The binder covers a mostly helical surface of the bacterial S23 ribosomal protein, where glycines and hydrophobic side chains lie among lysines and arginines.

Target sequence: MATGLENLKIYQIAEGLEIGVHDLTKEFPKDEQYRSVDQLRRSSASVSNNIAESYGRYSHQEKIRMLIIARGEAEETKRNIIRSYKKDFISEEVANNFANEYTELLKGINGYIRFLRNQKNQLTI

Starting minibinder, 66 residues: MTLYEKAYEFVKEFIEQIKEDSDDDEFDTDWDVHYFVMYFSEKYGLNEEEQEIAEKFIEELFAELQ

The two are predicted to dock like this:
């Protein structure tokens, strides 16, 4: 039976993206360490952390609140990946791959929010 | 009521709610199917074979009900 945080598909995606962003930013210029690198590493880790916090909450409302935060951090990470391409830190192909994966993660987060909202309204009659 | 009858009612109500609310949203049924399978697998302790059957059934429901 697939249970636990490590088996939650959106968490697996977020963690993989966090590690990918970490590796990607090793290639950034040294003068970006406290700008683009720091921002990307913080926001991508925040996505994973907020999904994990949502998983650990009991109430659907608290789960949804944490997922909304994770969604915002994922949107920020996606925007900053695209800006990194525009600043010539990464190739177009690399940026598109990461952006597409963040778009898929955003769909997964939105789907979970949608499911939790509608599960709460289920009646047993 | 059978597991399949419960899944049918749940999916039907879910789709109806989304249609009422979704001016902006198109269906992304892959993730909706995923969360329904996850929910039923956990609730009823489905093994891998049962999960595959449930997944096909839920996919068909979303395709038919939009």
């Amino acid at each position: 039976m697939a249970t636990g945080l490590e088996n939650l598909k959106i968490y697996q995606i977020a963690e993989g993206l966090e590690i990918g962003v970490h590796d990607l930013t090793k290639e950034f210029p040294k003068d970006e360490q406290y700008r683009s690198v720091d921002q990307l590493r913080r926001s991508s880790a925040s996505v994973s952390n907020n999904i994990a916090e949502s998983y650990g909450r009991y109430s659907h409302q608290e789960k949804i609140r944490m997922l909304i935060i994770a969604r915002g951090e994922a949107e920020e990470t996606k925007r900053n990946i695209i800006r990194s391409y525009k600043k010539d830190f990464i190739s177009e192909e690399v940026a598109n791959n990461f952006a597409n994966e963040y778009t898929e993660l955003l769909k997964g987060i939105n789907g979970y929010i949608r499911f939790l909202r509608n599960q709460k309204n289920q009646l047993t009659i | 009521m059978t597991l399949y009858e419960k899944a049918y009612e749940f999916v039907k109500e879910f789709i109806e709610q989304i249609k009422e609310d979704s001016d902006d949203d198109e269906f992304d049924t892959d993730w909706d199917v995923h969360y329904f399978v996850m929910y039923f697998s956990e609730k009823y302790g489905l093994n891998e074979e049962e999960q595959e059957i449930a997944e096909k059934f839920i996919e068909e429901l979303f395709a038919e009900l939009q």

Each mutant is made from the best design so far and compared with it, and its mutations carry forward only where stated. Structures and effects on binding are all computed, not measured.

## Mutant 1

What happens with Y35L and Y39N, in the binder's second helix?

Result: The mutant comes out far behind the start in the prediction and has no reliable pose. Originally, binder Tyr35 hydrogen-bonds to the target's Gly108 backbone and covers Gly111, Tyr112 and Phe115, while Tyr39 meets target Phe115 and Gln119. Smaller side chains probably cannot fill that space.

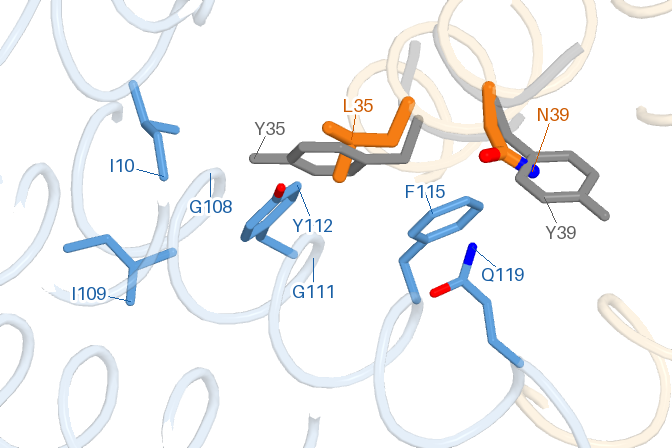
Y35L and Y39N near target Gly108, Tyr112 and Phe115, with old side chains gray, new ones orange and target residues blue. The close-ups each come from a single predicted structure, whose polar contacts are dashed; the text goes by what most predictions agree on, which may be fewer bonds.

## Mutant 2

How do E13D, in the first helix, and F27L, in a loop, fare?

Result: The pair outperforms the start in silico and is kept. The shorter Asp13 loses a hydrogen bond to target Gln122, while Leu27 grazes target Arg114 where Phe27 made no lasting contact. These contacts do not explain the gain.

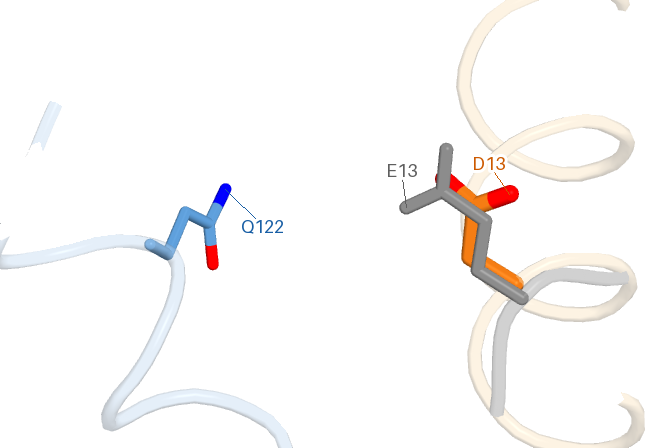
E13D beside target Gln122.

## Mutant 3

What if F14H, in the first helix, joins Y35N?

Result: This mutant underperforms badly in silico and cannot be placed with confidence. Binder Phe14 had rested against target Arg114 and Asn118. Both replacements are smaller and more polar, so lost aromatic packing is a likely cause.

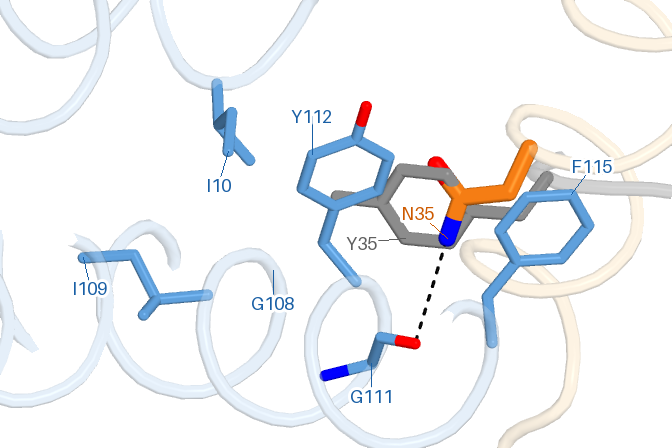
Y35N near target Gly108, Gly111 and Tyr112.

## Mutant 4

What do I18L, D28E and D32G do together?

Result: They come out far behind in the prediction. The pose shifts, though Leu18 still meets target Arg114. Glu28 pairs with target Lys107 but approaches the like-charged Glu104. Gly32 gives up a salt bridge to Arg114 and may also loosen the binder's second helix.

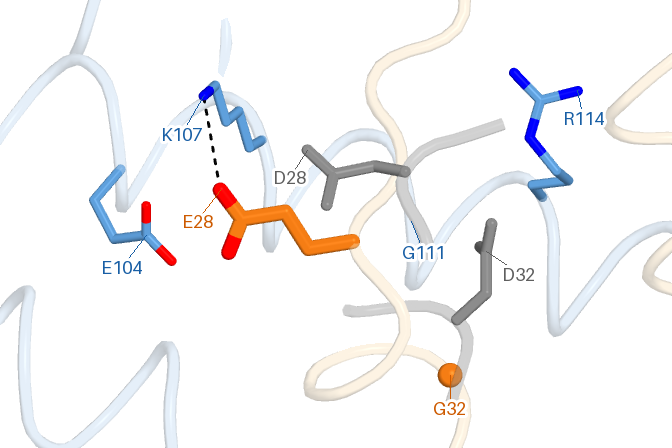
D28E and D32G near target Glu104, Lys107 and Arg114.

## Mutant 5

Where do Q17T and M38F leave the design?

Result: It stays about level in the prediction, and neither mutation is kept. Thr17 touches target Asn118 as Gln17 did. In a shifted pose, Phe38 retains target Leu8 and trades Tyr112 for Asn7 and Tyr55, perhaps an even exchange.

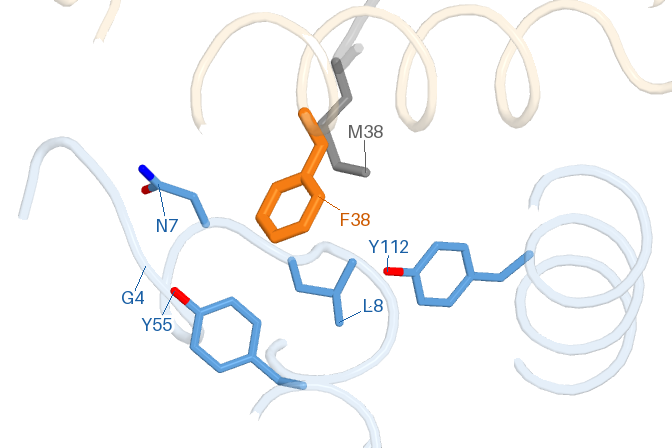
M38F among target Asn7, Leu8, Tyr55 and Tyr112.

## Mutant 6

What follows from D13T, D28E and F36Q?

Result: The mutant underperforms by a wide margin in silico. Thr13 only brushes target Asn121, and Glu28 has no stable partner. Gln36 still meets target Phe115, but a polar amide probably suits that ring less well than phenylalanine does. Binder Met38 also loses target Tyr112.

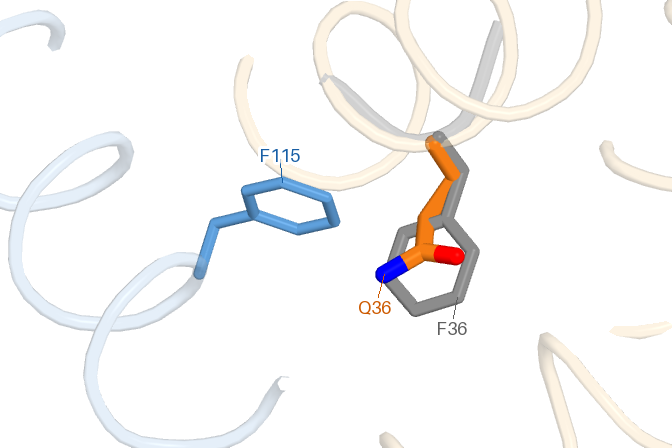
F36Q beside target Phe115.

## Mutant 7

How does the design respond to E26Q and H34Y?

Result: It comes out ahead in the prediction, and both mutations carry forward. In the loop, Gln26 preserves a backbone hydrogen bond with target Arg114. In the second helix, Tyr34 lies against target Lys9 as histidine did and adds a hydrogen bond to its backbone. That bond may help, though neither mutation is tested alone.

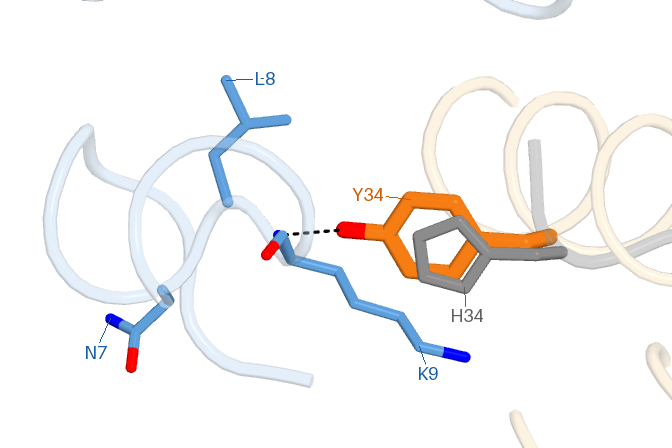
H34Y near target Asn7, Leu8 and Lys9.

## Mutant 8

What is the effect of F14G, Q17K and Y35F?

Result: In silico, the mutant underperforms the best design so far. Gly14 has no side chain to cover target Arg114 and Asn118, although Lys17 still reaches the latter. Phe35 keeps much of tyrosine's packing but lacks the hydroxyl for bonding to target Gly108. Either loss could matter.

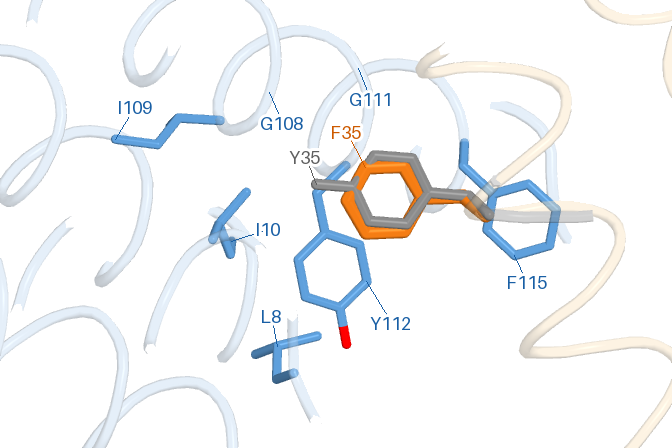
Y35F near target Ile10, Gly108, Tyr112 and Phe115.

## Mutant 9

What happens when F14L and Y34I replace two rings?

Result: The prediction puts this mutant far behind. Both aliphatic side chains keep their target neighbours, but Ile34 cannot hydrogen-bond to Lys9. Binder Gln26 and Phe36 also lose their contacts with target Arg114 and Phe115, respectively. New polar contacts elsewhere apparently do not compensate.

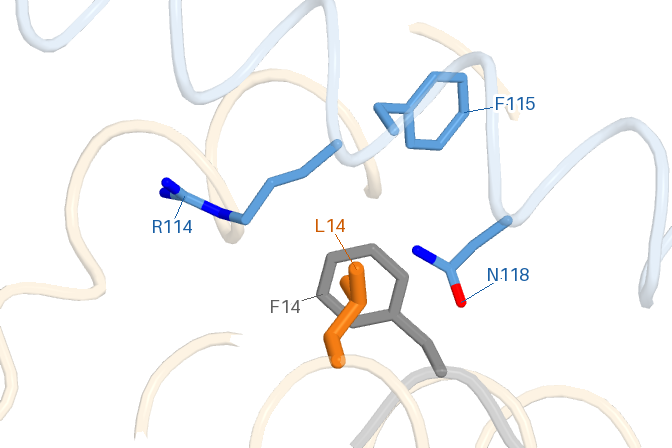
F14L near target Arg114, Phe115 and Asn118.

## Mutant 10

How do F14T, W31L and K43M perform?

Result: They underperform severely in silico, leaving the pose uncertain. Binder Trp31, in the second helix, had spanned target Lys9, Ile10, Ile13, Lys107 and Gly108 and hydrogen-bonded to Glu104. Leucine offers neither that breadth nor a side-chain donor. Losing Phe14 may contribute too, whereas Lys43 had no regular target contact.

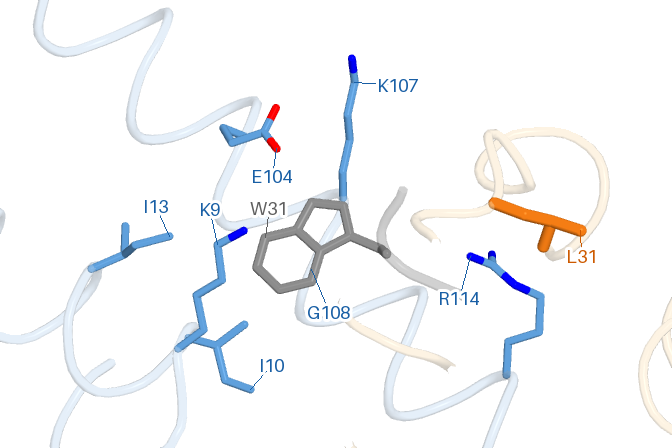
W31L laid onto the earlier design's pose, near target Ile10, Ile13 and Glu104.

## Mutant 11

What do two leucines, Y34L and F36L, bring?

Result: The mutant comes out far behind in the prediction. Leu34 and Leu36 still touch target Lys9 and Phe115, respectively, but the hydrogen bond to Lys9 disappears and the binder shifts. Hydrophobicity alone seems insufficient at one or both positions.

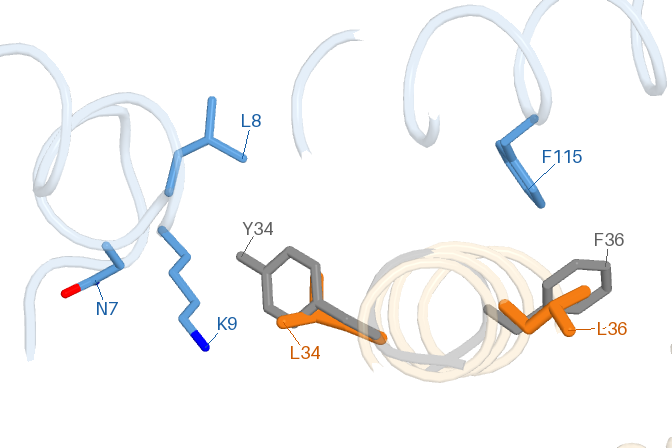
Y34L and F36L near target Lys9 and Phe115.

## Mutant 12

What about F36V with K43N?

Result: This pair underperforms in silico. Binder position 43 has no steady target partner before or after, and Val36 still meets target Phe115. The smaller valine plausibly covers that ring less fully, although an effect of Asn43 on the helix cannot be excluded.

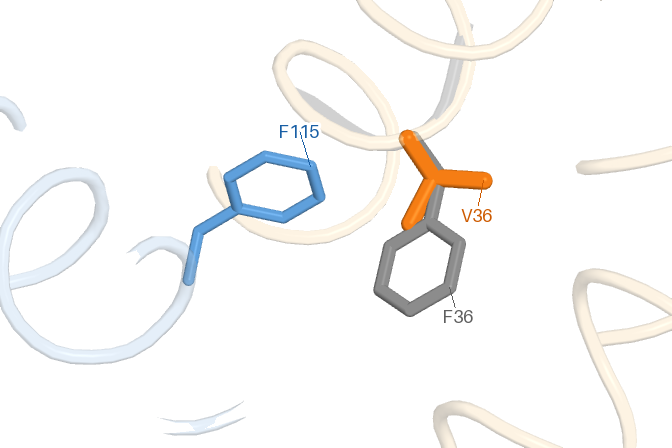
F36V beside target Phe115.

## Mutant 13

How do F10M and F14L fare in the first helix?

Result: They come out behind in the prediction. Met10 gives up the contacts Phe10 made with target Phe115, Gln119 and Gln122. Leu14 keeps target Asn118 but exchanges Arg114 for Phe115. Flat rings may cover this stretch of helix better.

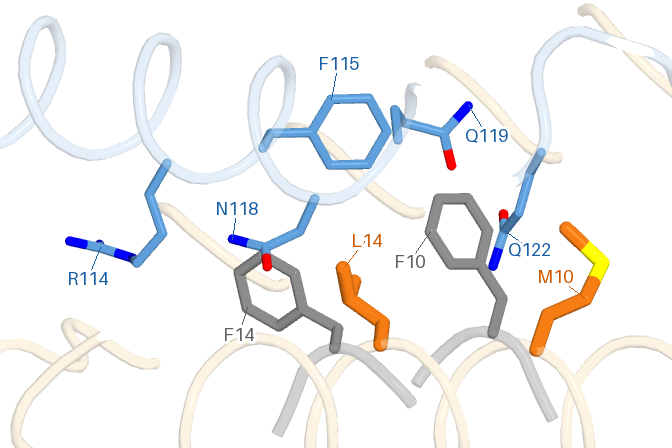
F10M and F14L near target Arg114, Phe115, Asn118 and Gln122.

## Mutant 14

What comes of E9V, Q26L and D32N?

Result: In silico, the trio underperforms. Val9 gains contact with target Ile125, but Leu26 merely rests against target Arg114, without the backbone hydrogen bond, and neutral Asn32 loses its salt bridge there. A new bridge from binder Asp23 to Arg114 seems not to make up the difference.

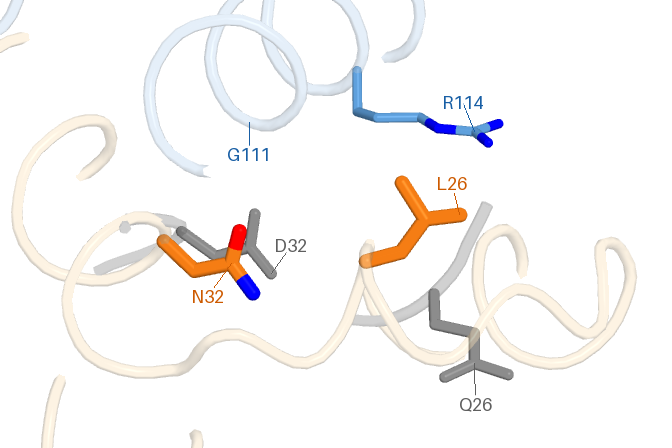
Q26L and D32N near target Gly111 and Arg114.

## Mutant 15

Where do D28A, Y34R and K43Q lead?

Result: The mutant falls far behind in the prediction, with no dependable pose. Binder Asp28 and Lys43 had little or no target contact, whereas Tyr34 bonded to target Lys9. Arginine removes that ring and may bring a repelling positive charge near the lysine.

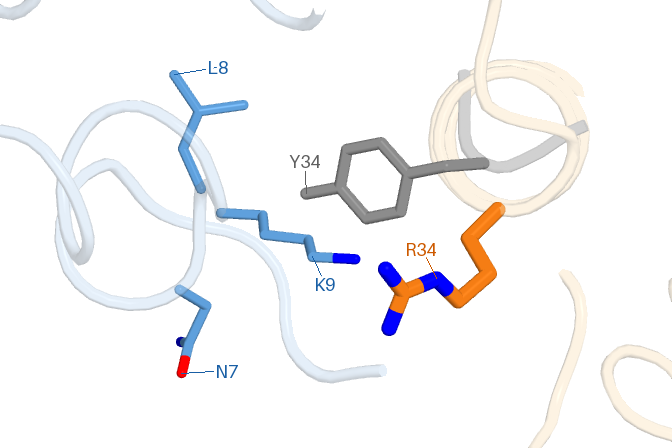
Y34R laid onto the earlier design's pose, near target Leu8 and Lys9.

## Mutant 16

What do I18V, D21N and Q26D change?

Result: The mutant outperforms the best design so far in silico, and all three mutations are kept. Val18 touches target Asn118 as well as Arg114. In the loop, Asn21 hydrogen-bonds to Asn118 where Asp21 had no lasting contact, and Asp26 retains the backbone bond with Arg114. Fuller contact with Asn118 may explain the gain.

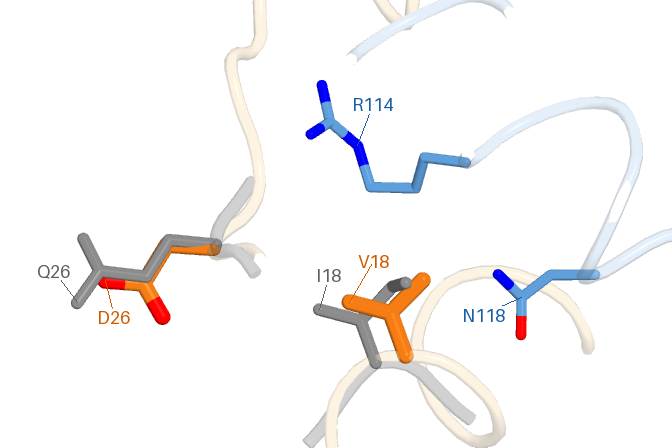
I18V and Q26D near target Arg114 and Asn118.

## What this target wants

The best design overall carries E13D, I18V, D21N, E26D, F27L and H34Y. It comes out far ahead of the start in the prediction, with a confidently modelled interface.

Final sequence: MTLYEKAYEFVKDFIEQVKENSDDDDLDTDWDVYYFVMYFSEKYGLNEEEQEIAEKFIEELFAELQ

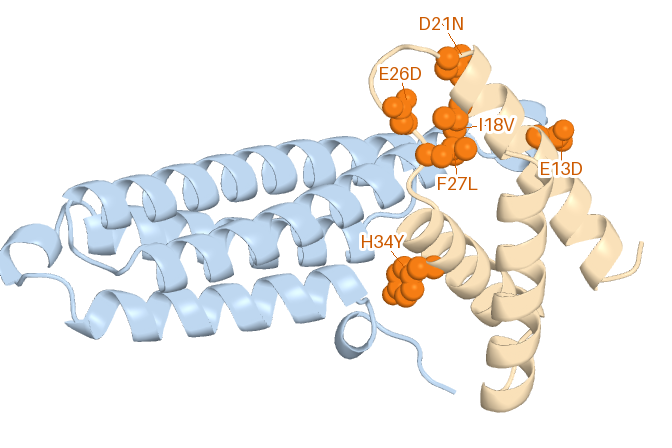
The final complex, with the target pale blue, the binder pale orange and side chains that differ from the start as orange spheres.

Because mutations always come in groups here, preferences at single positions are inferences. The predictions favor an aromatic core on the binder: Trp31 reaching target Ile10 and Glu104, Tyr35 lying over the target's glycines, Phe36 against target Phe115, and Phe14 against target Arg114 and Asn118. Tyrosine appears to suit positions 34 and 35, where it combines packing with hydrogen bonds to the target's backbone.

Around that core, they favor acidic and polar partners. Binder Asp25 and Asp32 pair with target Arg114, Asp24 pairs with target Arg117, and Asn21 hydrogen-bonds to target Asn118. Binder positions 13, 17 and 38 tolerate at least some change. The predictions argue against replacing the core rings with smaller, aliphatic or charged side chains, and against removing the negative charge at position 32.